Scientist: What surface does the binder cover on this archaeal phenylacetic acid degradation protein?

The target sequence: MTEDTAFHPTFPGFGRMVGLRPVEYGDGECTVEVEVKEAHLNAGGVAHGGLHATLLDTALGGALLSLVRPEEWCATAEIVVSYIRPSTEGMTLTANGKVVKRGKSIAHMEGEIRDSEGRLIATAKGTWAIWKVD

The starting binder sequence: MSVAELLATSDNEDVRESYRLILEILEEAKTADPEERKRLADLAHWFYNIIKGAYPATNFEVIRELHDDMEAELNQ

Predicted complex (target, then binder):
């Protein structure tokens, strides 16, 4: 059991505010985690759909970022989330994103969130814009 | 002003924090085994891309120098 001794940074800014944790990044794939806290819950006592969308946007975007060249920038154009199963306080949600196809100016990504038991929580498909500057 | 000073004193909190995290990652990498070093290198590149996102493309020199310094440290 060596996981407790590994260095585990946190995201800055918005990612820190939400509580996102980077897990893996590279080669067109990205893994991000979050623990569901009381602050994430809606009035019904389950995680707000915005939590899942934020987690997936970060994982899909990270997957593309791992492939962009130094002269390229990218930004989310569209993300579509399907919510499959509710999430409750105390759960750890793990999002896995991957680049499906990296075109010249548009990239296509997909991803999913699973809980610690491997149950499917949500899925996403998305498109990102890519551009270069002079 | 050096790129290190520029990033460390940036008015943009995300830039400052991401740069600090890169420095921490580089320090951890000095004593990491090869598998952990690879993971840390990948995370450093992610925070580099966060910083890059905060700079318009016209500041490419700052971003290029950060990248080159980071790679030099990781390849020791």
């Amino acid at each position: 059991m060596t996981e407790d001794t590994a260095f585990h940074p946190t995201f800055p800014g918005f990612g820190r505010m939400v509580g996102l944790r980077p897990v893996e990044y590279g080669d067109g794939e990205c893994t991000v985690e979050v623990e569901v806290k009381e602050a994430h819950l809606n009035a019904g006592g389950v995680a707000h759909g915005g939590l899942h969308a934020t987690l997936l946007d970060t994982a899909l975007g990270g997957a593309l970022l791992s492939l962009v060249r130094p002269e390229e920038w990218c930004a989310t154009a569209e993300i579509v989330v399907s919510y499959i199963r509710p999430s409750t306080e105390g759960m750890t949600l793990t999002a896995n994103g991957k680049v499906v196809k990296r075109g010249k100016s548009i990239a296509h990504m997909e991803g999913e969130i699973r809980d610690s038991e491997g149950r499917l929580i949500a899925t996403a498909k998305g498109t990102w814009a890519i551009w270069k500057v002079d | 002003m050096s790129v290190a000073e520029l990033l460390a004193t940036s008015d943009n909190e995300d830039v400052r924090e991401s740069y600090r995290l890169i420095l921490e990652i580089l320090e951890e990498a000095k004593t990491a085994d090869p598998e952990e070093r690879k993971r840390l290198a990948d995370l450093a590149h992610w925070f580099y891309n966060i910083i890059k996102g905060a700079y318009p493309a016209t500041n490419f020199e700052v971003i290029r120098e950060l990248h080159d310094d980071m790679e030099a440290e990781l390849n020791q």

Colleague: Mostly loops and neighbouring strands. Binder helix 3 lies across target Phe7, Pro9, Phe11, Pro22 and Tyr25, while the following loop and helix 4 reach target Pro70, Trp73 and Val133. All structures and binding outcomes here are computed, not measured.

Scientist: What does A57Q do in the first round?

Colleague: Predicted binding is about unchanged. In the loop after helix 3, binder Ala57 touches target Trp73 and Val133; glutamine keeps only Val133. The starting design remains the template, our running best.

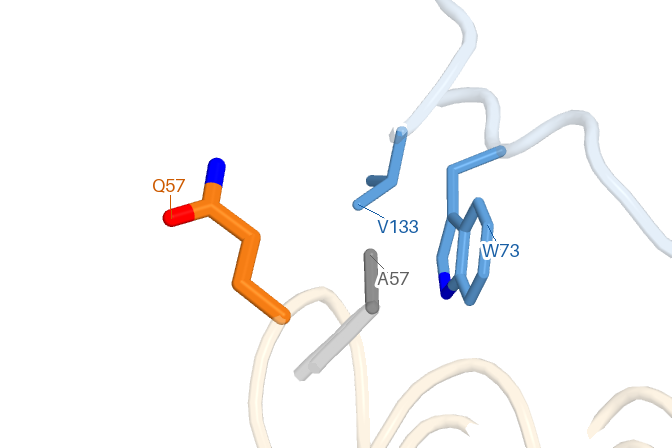
A57Q beside target Trp73 and Val133, with the old side chain gray, the new one orange and target residues blue. The close-ups each come from a single predicted structure, whose polar contacts are dashed; the text goes by what most predictions agree on, which may be fewer bonds.

Scientist: And W46F with A57Y?

Colleague: The pair is predicted to diminish binding. On helix 3, binder Trp46 reaches target Phe11, Pro22, Tyr25, Cys30 and beyond, whereas phenylalanine keeps just Phe11 and Tyr25. Binder Tyr57 trades target Val133 for Trp131. Either edit could be responsible.

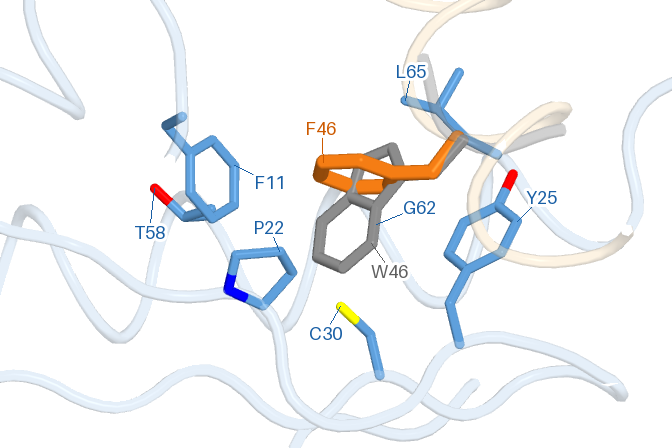
W46F with target Phe11, Pro22, Tyr25 and Cys30.

Scientist: What about I50L, Y55H, P56V and F60W?

Colleague: That design is less likely to bind, by the model. On helix 3, binder Leu50 loses target Phe11, and His55 loses a backbone hydrogen bond to target Trp73. The binder's loop residue Val56 and helix 4 residue Trp60 both gain target Val133, apparently without compensating.

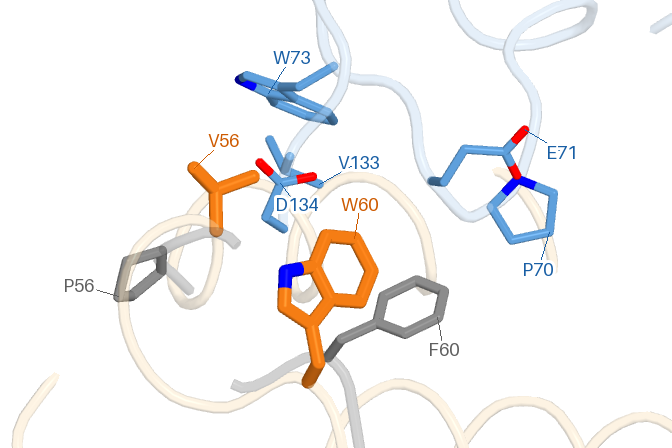
F60W and P56V with target Pro70, Glu71, Trp73 and Val133.

Scientist: Next, L21R, N49Q, P56I and A57Q?

Colleague: Together they are predicted to boost binding, and become the template. Binder Pro56 only grazed target Trp73; isoleucine rests against it and Val133, plausibly suiting that hydrophobic patch. On helix 3, binder Gln49 preserves hydrogen bonds to target Tyr25 and the Leu65 backbone. Binder Arg21, on helix 2, makes glancing contact, and Gln57 disengages. The binder also repositions, forming salt bridges from its Asp14 and Lys38 to target Arg16 and Asp27, so no single edit earns the credit.

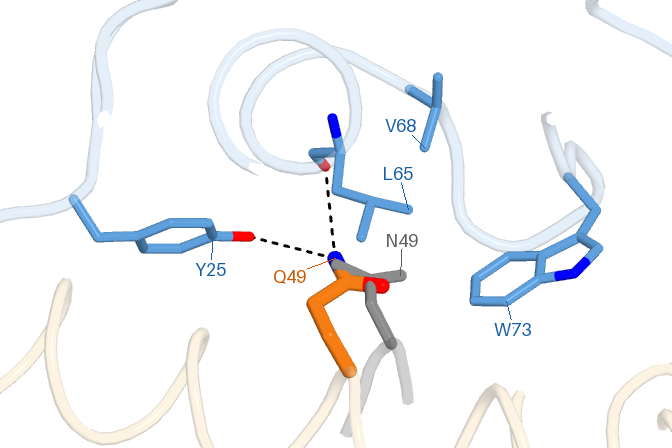
N49Q with target Tyr25, Leu65, Val68 and Trp73.

Scientist: How does E24M fare?

Colleague: Predicted binding hardly moves, so the template stays. On helix 2, methionine reaches target Phe7 where glutamate made no lasting contact, but that extra hydrophobic contact brings no evident benefit.

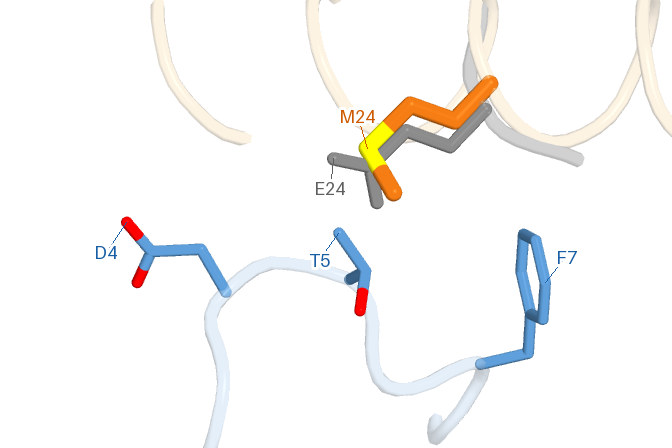
E24M near target Asp4, Thr5 and Phe7.

Scientist: And W46F alone?

Colleague: It is predicted to boost binding and joins the template. Binder Phe46 gives up target Cys30, keeps Phe11, Pro22 and Tyr25, and adds Pro9. The smaller ring may fit better among these aromatics and prolines. Its earlier setback could reflect A57Y or the different template.

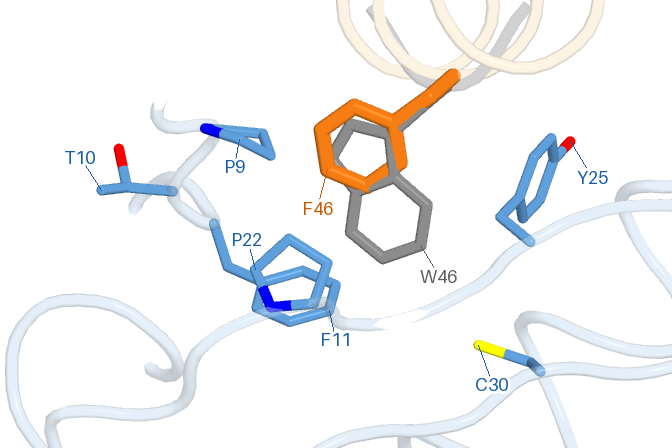
W46F with target Pro9, Phe11, Pro22, Tyr25 and Cys30.

Scientist: What follows from R21L, I50G, I56L and H67Y?

Colleague: The design is far less likely to bind, by the model, and sits differently. Binder Gly50 has no side chain to cover target Pro12, and glycine can destabilize a helix. Binder Leu21 and Leu56 only skim the surface, while Tyr67, on helix 4, retains target Pro70. Lost hydrophobic contact is a plausible cause.

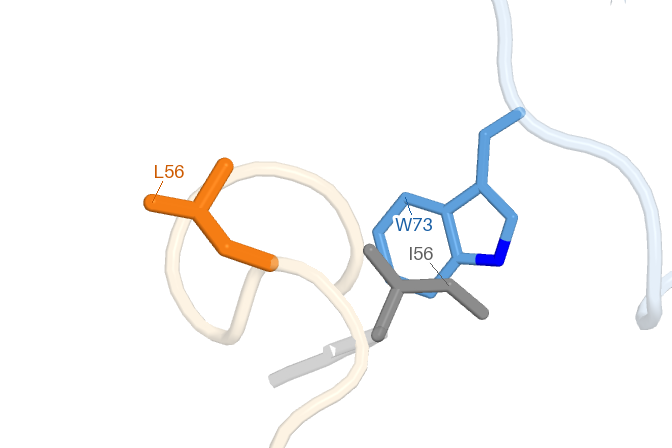
I56L near target Trp73, with the old binder laid onto the new pose.

Scientist: What about L43I and F47L, both on helix 3?

Colleague: They are predicted to diminish binding sharply. Binder Ile43 gains target Pro9, but position 47 loses it along with its ring. The binder moves, and its Lys38 salt bridge to target Asp27 breaks. The ring may help seat the helix, though the edits are not separated.

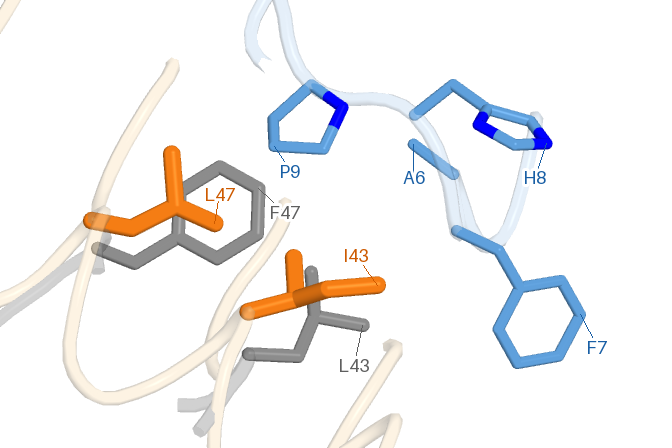
L43I and F47L beside target Ala6, Phe7, His8 and Pro9.

Scientist: And D14Y, F46Y, Q49N and G53A?

Colleague: By the model, this variant is much less likely to bind. On helix 2, binder Tyr14 replaces the salt bridge to target Arg16 with a hydrogen bond. Binder Tyr46 loses target Phe11, and the shorter Asn49 bonds to target Tyr25 but leaves Leu65. These losses may outweigh binder Ala53, on helix 3, settling against target Trp73.

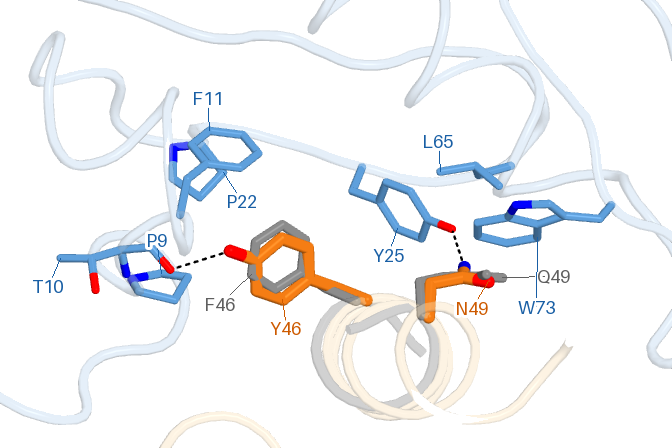
F46Y and Q49N with target Pro9, Phe11, Pro22, Tyr25 and Leu65.

Scientist: How do D42A, Y48V, I56F and H67D turn out?

Colleague: They are predicted to diminish binding greatly. On helix 3, binder Ala42 removes a negative charge near target Asp27, which ought to help. However, binder Val48 and Asp67 lose touch with target Pro70, and Phe56 merely brushes target Trp73. The binder shifts, losing its salt bridges from Asp14 and Lys38, so the damage may be shared.

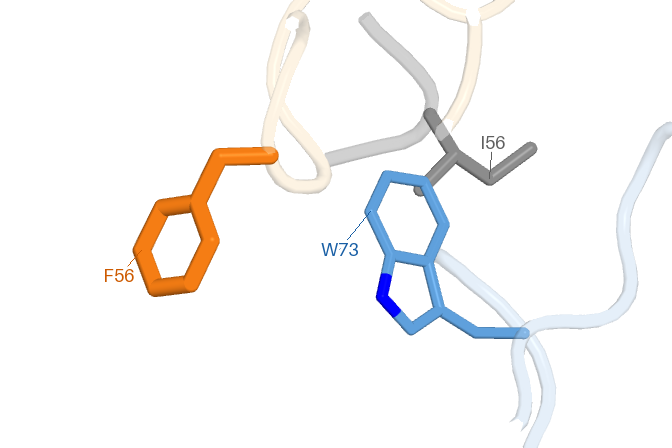
I56F near target Trp73, with the old binder laid onto the new pose.

Scientist: What do F60L and I63V do on helix 4?

Colleague: This design is more likely to bind, by the model, and becomes the template. Binder Leu60 keeps target Glu71 but releases Pro70, which binder Val63 now meets more closely than isoleucine did. Binder Gln49 also regains its hydrogen bond to target Tyr25. Smaller side chains may let the helix settle better.

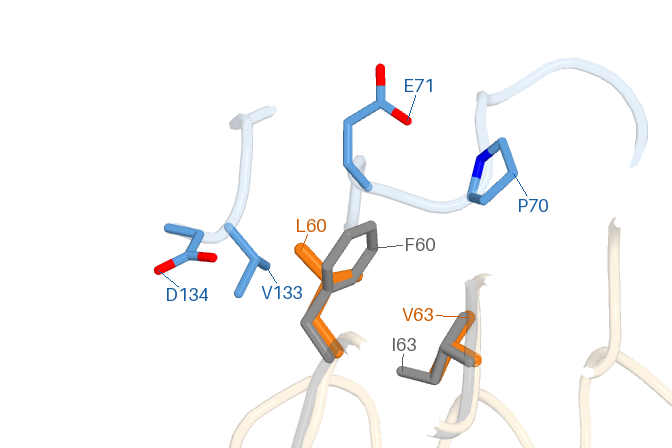
F60L and I63V with target Pro70, Glu71, Val133 and Asp134.

Scientist: Then R21Y with I56L?

Colleague: The pair is predicted to diminish binding steeply. Where binder Arg21 had no lasting contact, tyrosine meets target Phe7 and Pro9 and hydrogen-bonds to Thr10. Binder Leu56 retains target Trp73 and Val133. Yet the binder reorients, and its Leu43 and Phe46 lose target Pro9. The new contacts may come at helix 3's expense.

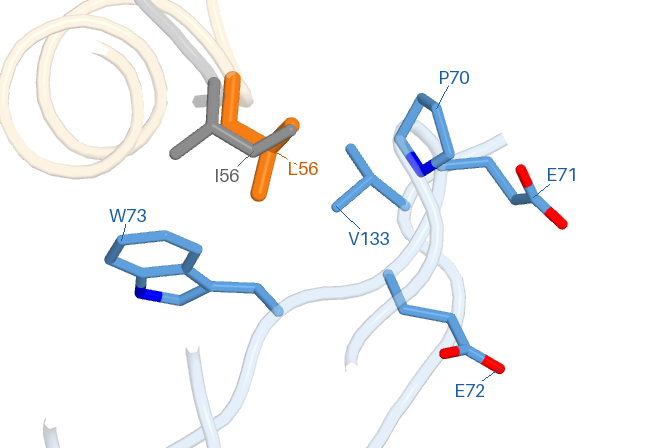
I56L with target Pro70, Glu71, Trp73 and Val133.

Scientist: What about L6I and D11P?

Colleague: The model finds binding about as likely as before. These positions, in binder helix 1 and the following loop, make no lasting target contact either way.

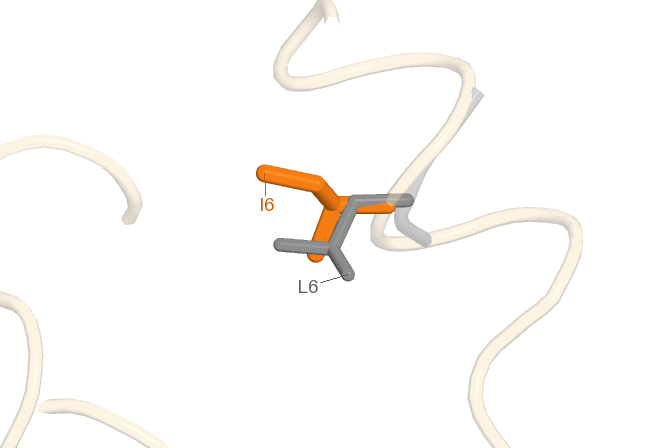
L6I, with no target residue close enough to draw.

Scientist: And L43H, F46L, F47M and L60F?

Colleague: They are predicted to diminish binding. Binder His43, Leu46 and Met47 all lose target Pro9, and Leu46 also loses target Thr10 and Phe11. Binder Phe60 takes target Pro70 back from Val63. Thinner hydrophobic cover from helix 3 probably contributes.

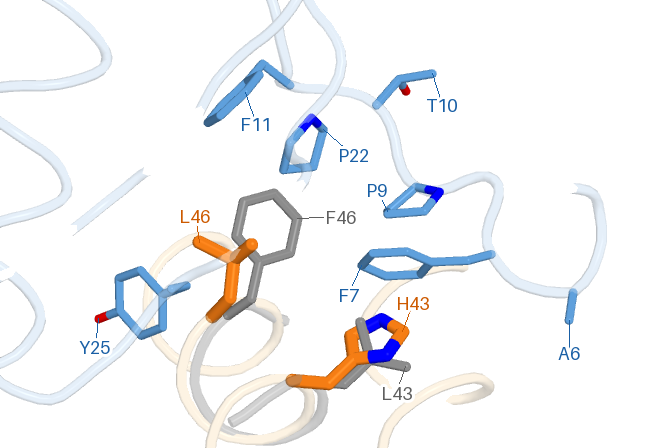
F46L and L43H with target Phe7, Pro9, Phe11, Pro22 and Tyr25.

Scientist: How about D11P, D42N, H45N and R64L?

Colleague: Predicted binding stays level. Binder Asn42 removes the like charge near target Asp27, Asn45 on helix 3 closes on target Tyr25, and Leu64 on helix 4 gains target Pro70. Binder Pro11 stays clear. Meanwhile, binder Gln49 loses its bond to target Tyr25 and Val63 leaves target Pro70, so gains and losses may cancel.

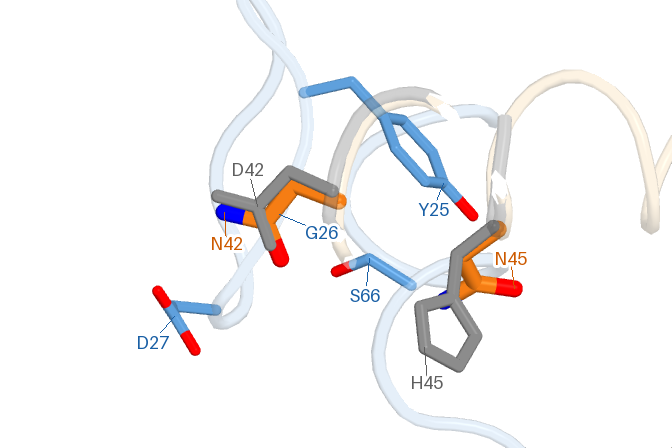
D42N and H45N near target Tyr25, Gly26 and Asp27.

Scientist: What does A8S change?

Colleague: Predicted binding is much the same. Neither side chain at this helix 1 position engages the target, although binder Leu43 slips off target Phe7.

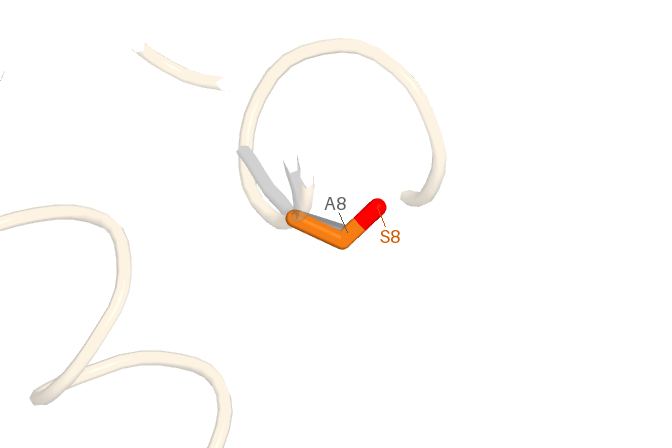
A8S, with no target residue within drawing range.

Scientist: And L43Q with V62L?

Colleague: The design is about equally likely to bind, by the model, so the template stands. Binder Gln43 keeps target Phe7 but loses Pro9, and position 62, on helix 4, stays off the target. Leucine at 43 seems dispensable.

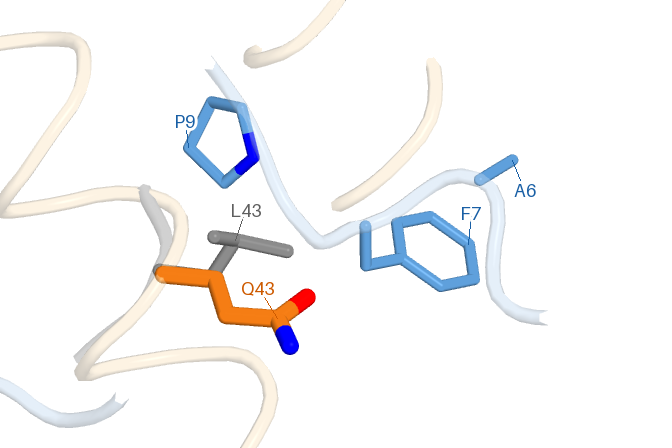
L43Q beside target Ala6, Phe7 and Pro9.

Scientist: Which design comes out best overall?

Colleague: The template carrying L21R, W46F, N49Q, P56I, A57Q, F60L and I63V. It is far more likely to bind than the start, by the model, and its predicted interface is confident.

Its sequence: MSVAELLATSDNEDVRESYRRILEILEEAKTADPEERKRLADLAHFFYQIIKGAYIQTNLEVVRELHDDMEAELNQ

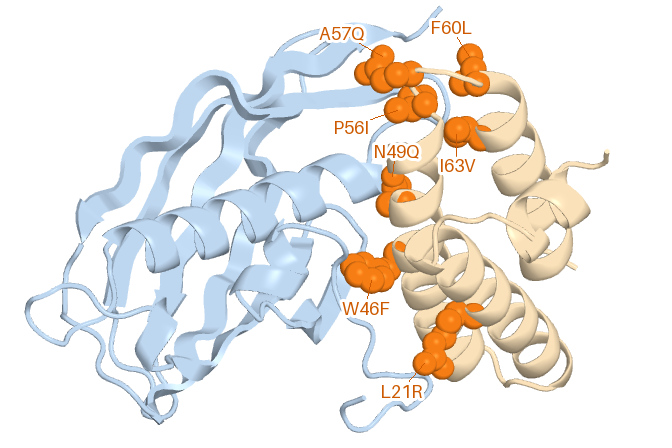
The final complex, target pale blue and binder pale orange, with side chains that differ from the start as orange spheres.

Scientist: So what does this target want from a binder?

Colleague: The predictions favor a hydrophobic helix 3 face: binder Phe46 among target Pro9, Phe11, Pro22 and Tyr25, Phe47 against target Pro9, and Ile50 over target Pro12. Only phenylalanine at 46 shows a benefit in isolation. Further along, they favor binder Ile56 against target Trp73 and Val133, and the compact Leu60 and Val63 by target Glu71 and Pro70.

Polar contacts border that face. Binder Gln49 hydrogen-bonds to target Tyr25 and the Leu65 backbone, and binder Lys52 to the backbone of target Arg69 and Glu72. Binder Asp14 and Lys38 pair with target Arg16 and Asp27.

The predictions argue against losing the rings at binder positions 46 and 47, stripping the side chain at 50, or replacing Ile56 with leucine or phenylalanine, though each warning comes from combined edits. Avoid chasing extra contacts that pull helix 3 away from target Pro9.